Target, small ribosomal subunit protein bS6 from Cyanophyceae: MTVALKPFYETMYILRPDLGEELTQQAIEKFKTTLGDLGGEEIQVLNRGRRRLAYPIRKFSDGIYIQLNYYGGSNTVTAFERAMRLSEDVMRYLTIAQEPPEPIPGAEPLDIATPE

Starting design, a 94-residue minibinder: GKKYEFSVRAEYEDEEEEEDIKALLALLAFLSLGTEDVELEVFEDEDGDIWLRAIMKRKLSKKEVEKVKERFRRVFKGYPGVKLFFSYREVESQ

In silico complex, binder last:
Amino acid sequence: MTVALKPFYETMYILRPDLGEELTQQAIEKFKTTLGDLGGEEIQVLNRGRRRLAYPIRKFSDGIYIQLNYYGGSNTVTAFERAMRLSEDVMRYLTIAQEPPEPIPGAEPLDIATPE
Amino acid sequence: GKKYEFSVRAEYEDEEEEEDIKALLALLAFLSLGTEDVELEVFEDEDGDIWLRAIMKRKLSKKEVEKVKERFRRVFKGYPGVKLFFSYREVESQ
């Protein structure tokens, strides 16, 4: 029996660096909650930290990088990216579709079936 | 020590896509090449093409390089007017 795999996504977003610790954490929690409300499942939040930008954005030279790994549909992604686009705290974002990580055991082949 | 350069040059036609291209190049490099000991730069050349240049201490295998290239190509399928040109090479430190 084969269980159908839901699409798996990585979203990286960059927060402006001048929010301060409290507002940064509030933004991270807000976007996690928003993603869940829009249909994101098994959401993993990775704080990649404050990092130098590859190019200046709004005259900032660094930003706070947050990665979200989750399952969802393309409608989830579209709605979530709109929420990020409307936020003044988010400087950049990118979502890519990925093969889901293999639970246990063994590694998956690199030949993936892109969810559509 | 030795350093290694992964670079991408993007030719594009639609000026409204410029900021998207810069963001995509930067974020893709960050996600694909990691965050430790990697210097990333995005810049525009004299012809108006947008470059991503990644300098790292870690050597990538041939298979790793091709996997990174394919990730860039996959994302840029959404931007059919953009052409990508890749390079990977050892560069002199200092």

The binder lays its first helix across the target's strands, over hydrophobic M12, I14, L94 and I96, with arginines R48, R51 and R92 nearby. Its second strand meets the target loop carrying A54 and Y55. All structures and binding outcomes here are computational estimates, and none has been measured.

## Trial 1: F30Y/E41K

Binder F30, in the first helix, rests against target M12, R48, R51 and Y65, while E41, in the second strand, grazes target A54. After F30Y/E41K, does predicted binding go down?

No, it stays about level, and the starting design is kept. Y30 retains only M12 and Y65, and K41 has no steady partner. Binder V42 loses its backbone hydrogen bond to target A54, while binder L27 reaches target M12, so gains may offset losses.

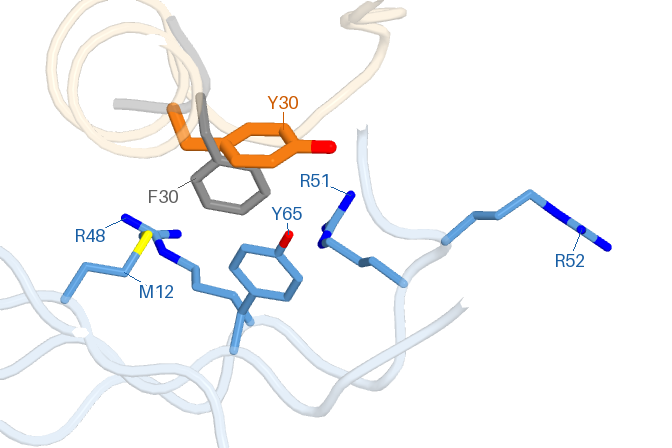
F30Y by target M12, R48, R51 and Y65, with the old side chain gray, the new one orange and target residues blue. The close-ups each come from a single predicted structure, whose polar contacts are dashed; some don't hold up in repeat predictions, and the text doesn't count them.

## Trial 2: L31M

Binder L31, in the first helix, touches target M12 and I96. Is the binder improved by L31M?

It appears so: predicted binding improves greatly, and M31 is carried forward. It keeps both contacts and adds target E10 and L94, while binder L27 gains target M12. Methionine is longer than leucine and unbranched, which probably lets it settle across more of this hydrophobic patch.

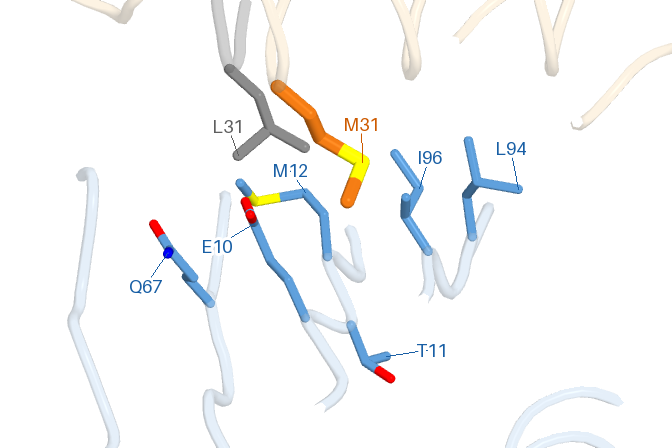
L31M among target E10, M12, L94 and I96.

## Trial 3: T35S/K67E

Binder loop residue T35 hydrogen-bonds through its backbone to target R51, and K67, in the second helix, has no steady target contact. Briefly, what does T35S/K67E do to binding?

Little, by prediction, and neither replacement is kept. S35 preserves the backbone bond and adds another hydrogen bond to R51, while E67 stays unengaged. An exposed hydrogen bond competes with water and may be worth little.

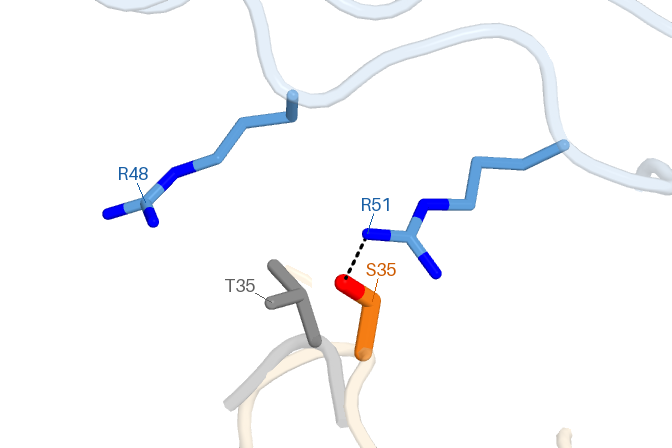
T35S beside target R48 and R51.

## Trial 4: R58F

Binder R58 sits in a loop without lasting target contact. Does R58F represent an improvement?

No, predicted binding is about the same, and R58 stays. F58 finds no partner either, so its ring presumably has nothing to bury itself against.

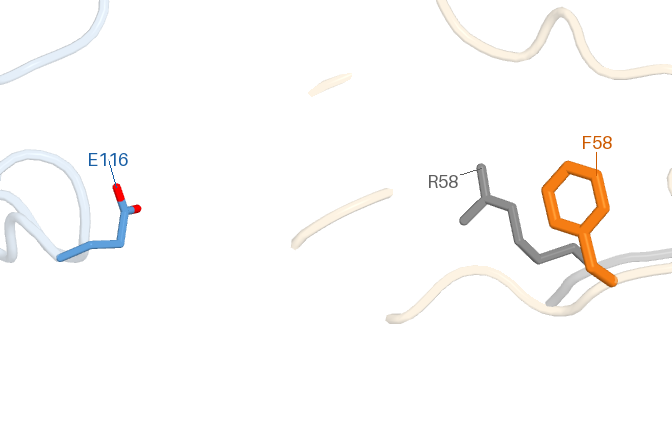
R58F with target E116.

## Trial 5: M31L/L40E

Binder M31 spans target E10, M12, L94 and I96, and L40, in the second strand, skims target A54. Does M31L/L40E affect how the binder binds?

It seems to: predicted binding weakens sharply, and the pair is dropped. L31 reaches only M12 and I96, E40 still only skims A54, and binder L27 and R71 lose target M12 and I96 respectively. Given trial 2, losing methionine could explain the fall, though E40 may contribute.

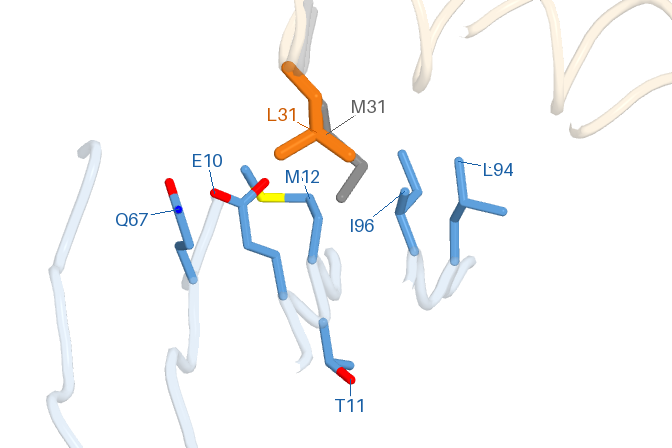
M31L among target E10, M12, L94 and I96.

## Trial 6: A23Y

Binder A23, in the first helix, touches target R92 and makes a backbone hydrogen bond to target Y55. If A23Y were built, would it beat the best design so far?

Probably not; it is predicted to fall short, so A23 remains. Y23 keeps those contacts, leans on target Y93 and hydrogen-bonds to its backbone, but binder L27 loses target M12. The bulky ring may keep the helix from seating closely.

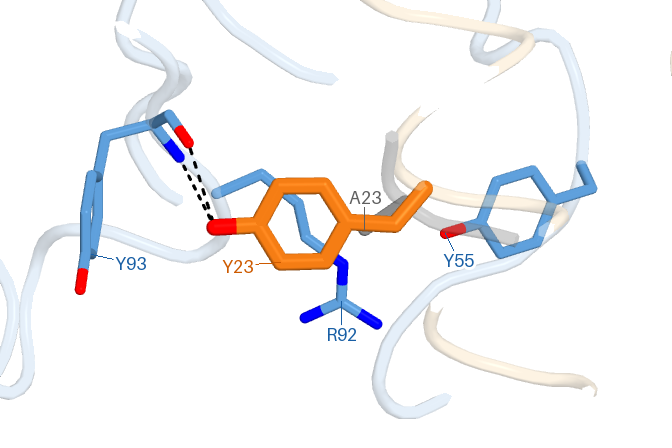
A23Y near target Y55, R92 and Y93.

## Trial 7: L27P

Binder L27, midway along the first helix, nestles among target M12, I14, R92, Y93 and L94. With L27P, does predicted binding drop?

Yes, steeply, and the replacement is discarded. P27 touches only target Y65 and the binder shifts. Contacts form elsewhere, but binder E19 loses its bonds to target Y55 and R92, and A23 its bond to Y55. Proline lacks a backbone NH and probably distorts the helix while leaving leucine's space unfilled.

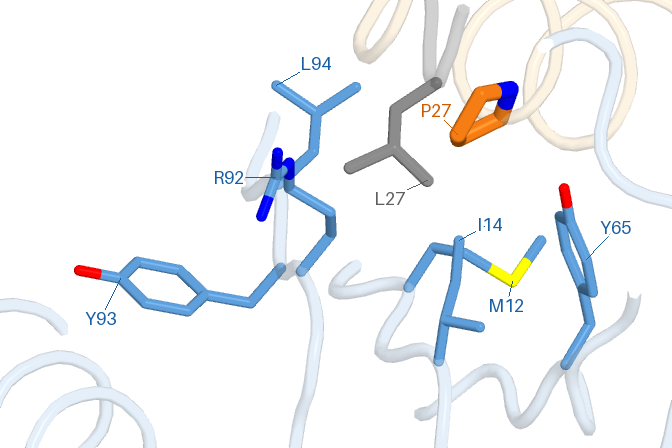
L27P among target M12, I14, Y65, R92, Y93 and L94.

## Trial 8: E41V

Binder E41, in the second strand, only brushes target A54. Does E41V improve the binder?

It appears not; predicted binding worsens greatly, and E41 stays. V41 also only brushes A54. Binder E19 loses target Y55 and R92, and A26 loses Y55, although binder E36 gains a salt bridge to target R48. The local contacts do not explain these distant changes.

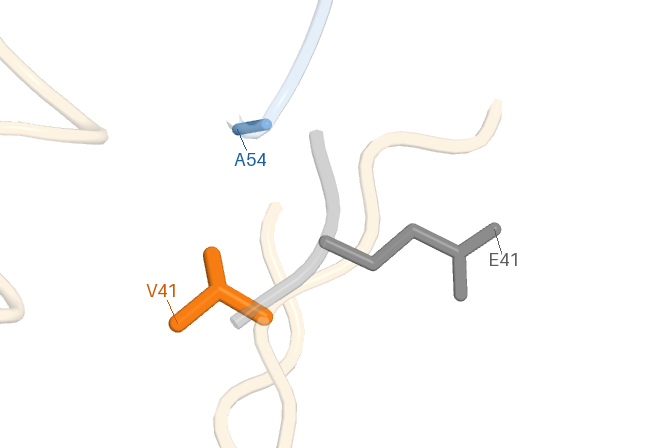
E41V beside target A54, with the two designs superimposed.

## Trial 9: L24A/T35I

Binder L24, in the first helix, lies against target L94, and loop residue T35 bonds through its backbone to target R51. In short, what does L24A/T35I mean for binding?

It improves the prediction, and both replacements are carried forward. A24 hardly reaches L94, while I35 lies against target R48, R51 and Y65. Isoleucine plausibly suits the tyrosine ring and the arginines' hydrocarbon stems, but neither replacement is tested alone.

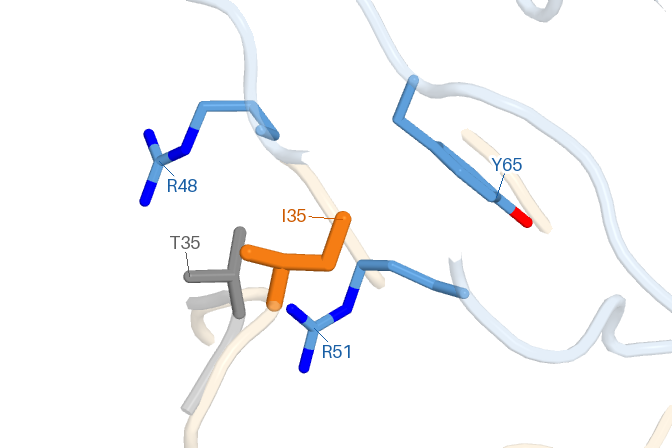
T35I beside target R48, R51 and Y65.

## Trial 10: L27I/F30W

In the first helix, binder L27 contacts target M12, I14, R92, Y93 and L94, and F30 now touches only target Y65. Is the L27I/F30W variant an improvement?

No, it is a large predicted regression and is set aside. I27 keeps the same partners and W30 adds target R51, but binder A26 loses target Y55. Isoleucine's branch near the backbone or tryptophan's bulk could spoil the fit; the trial cannot separate them.

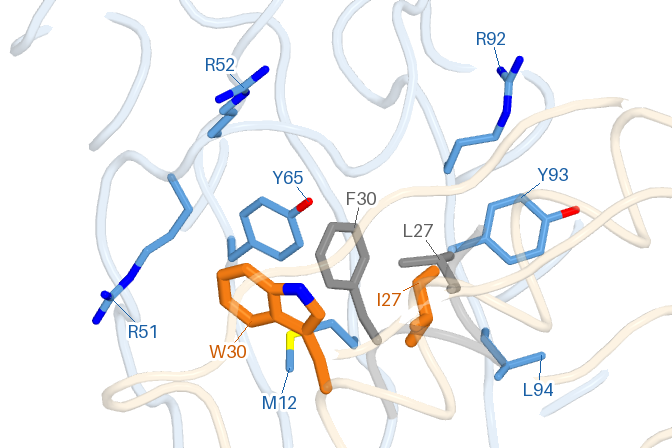
L27I/F30W among target M12, R51, Y65, R92 and L94.

## Trial 11: R71M

Binder R71, in the second helix, touches target I96 and hydrogen-bonds to target Q98. Does R71M affect binding?

It doesn't appear to in the prediction, and R71 stays. M71 keeps I96 but loses the hydrogen bond, suggesting that this bond contributes little.

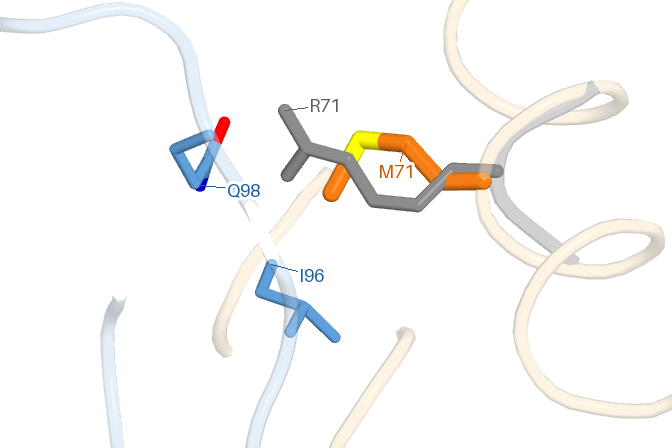
R71M next to target I96 and Q98.

## Trial 12: A26L/L27F

In the first helix, binder A26 rests on target Y55, and L27 sits among target M12, I14, R92, Y93 and L94. Were A26L/L27F built, would it outdo the best design so far?

Probably not; it is predicted to fall far short and is not kept. The variant cannot be placed reliably on the target, so its contacts are unknown. Either larger side chain might overcrowd the interface.

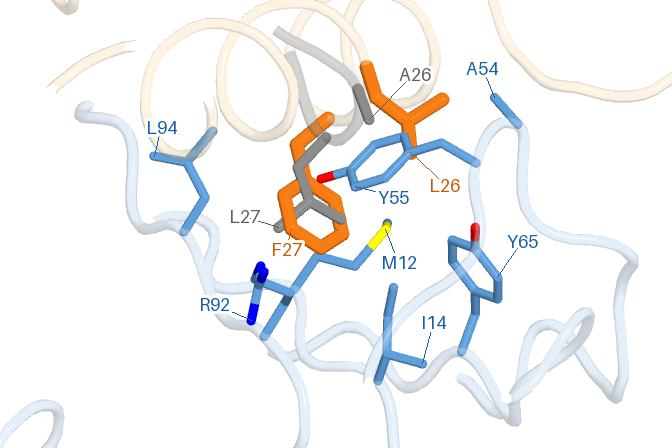
A26L/L27F with target M12, I14, Y55, R92 and L94.

## Trial 13: L27Q

Binder L27 still covers target M12, I14, R92, Y93 and L94. Does predicted binding decline after L27Q?

Yes, by a lot, so leucine stays. Q27 hydrogen-bonds to the backbone of M12 and still touches I14, Y93 and L94, but binder A26 and V42 lose their hold on the target's A54–Y55 loop. One hydrogen bond probably cannot repay burying a polar amide in so hydrophobic a spot.

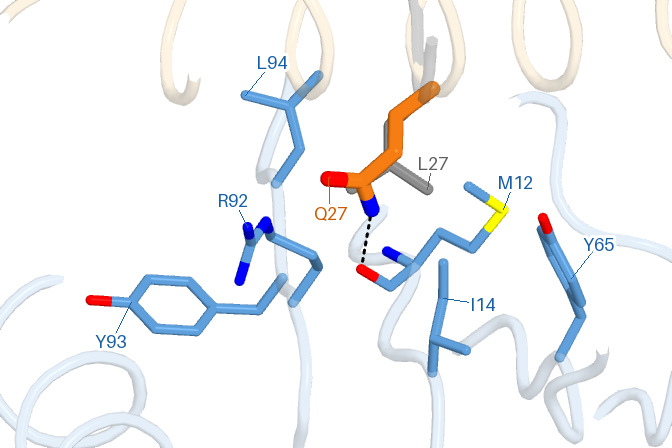
L27Q among target M12, I14, Y93 and L94.

## Trial 14: L40P/R74K

Binder L40, in the second strand, grazes target A54, and R74, in the second helix, grazes target A97. Is the binder better for L40P/R74K?

It appears so: predicted binding improves, and both replacements are kept. P40 sits against A54, while K74 has no steady contact. Proline's compact ring may fit there and stiffen the strand, though its share of the gain is not isolated.

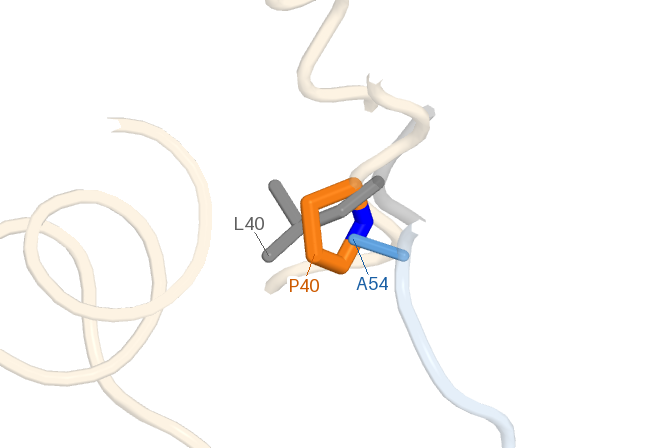
L40P beside target A54.

## Trial 15: S61T

Binder loop residue S61 makes no steady target contact. Briefly, how does S61T bear on binding?

It has essentially no predicted effect, and S61 remains. T61 is equally unengaged, so its extra methyl group likely goes unused.

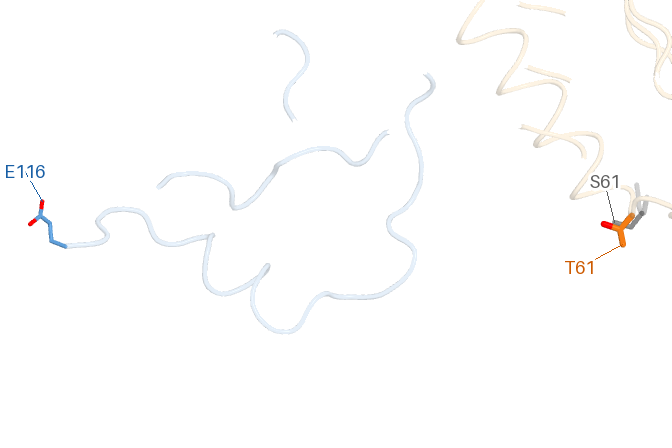
S61T with target E116.

## Trial 16: K22I/I35Y

Binder K22, in the first helix, leans on target Y55. Loop residue I35 contacts target M12, R48, R51 and Y65, with a backbone hydrogen bond to R51. Does K22I/I35Y represent an improvement?

No, predicted binding regresses severely, and neither replacement is kept. No trustworthy placement emerges, so the contacts offer no explanation. Tyrosine may be too large at 35, or isoleucine may suit Y55 less than lysine's flexible stem does.

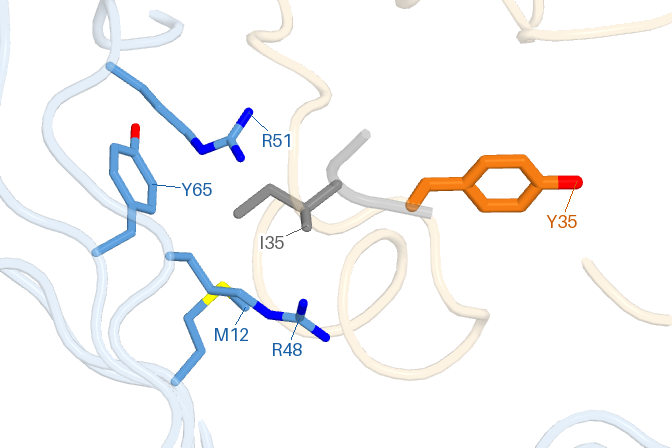
I35Y by target M12, R48, R51 and Y65, with the two designs superimposed.

## The overall best design

The design from trial 14 carries L24A/L31M/T35I/L40P/R74K. It has a confidently modelled interface and is predicted to bind far better than the start.

Final sequence: GKKYEFSVRAEYEDEEEEEDIKAALALLAFMSLGIEDVEPEVFEDEDGDIWLRAIMKRKLSKKEVEKVKERFRKVFKGYPGVKLFFSYREVESQ

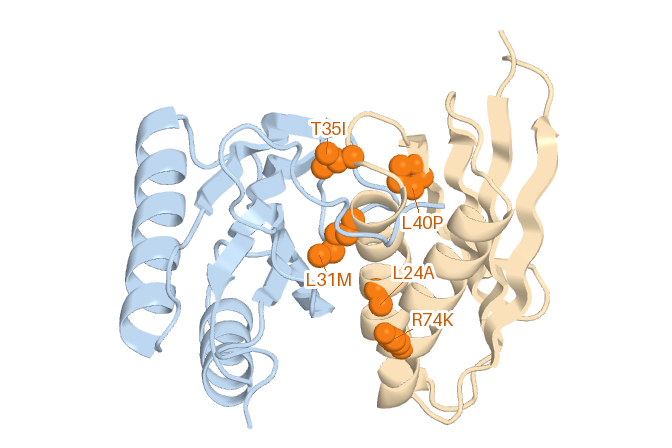
The whole final complex, with the target pale blue, the binder pale orange and side chains that differ from the start as orange spheres.

## What does this target want from a binder?

The predictions favor a helix with closely fitting hydrophobic side chains over target M12, I14, L94 and I96. Leucine is preferred at binder position 27, and methionine at 31 gives the clearest single gain. Small residues appear to suit 23 and perhaps 26, where the helix approaches target Y55.

Around this core, the favored design places I35 against target R48, R51 and Y65 and P40 against target A54, though each arrives with a second replacement. It also holds salt bridges from binder E19 to target R92 and binder E36 to target R51, and a backbone hydrogen bond from binder V42 to target A54.

The predictions argue against proline or glutamine at binder position 27, tyrosine at 23 and valine at 41, and less directly against added bulk at 26, 27, 30 or 35. Replacements tried at the non-contacting positions 58 and 61 change little, and an extra hydrogen bond seems no substitute for a close hydrophobic fit.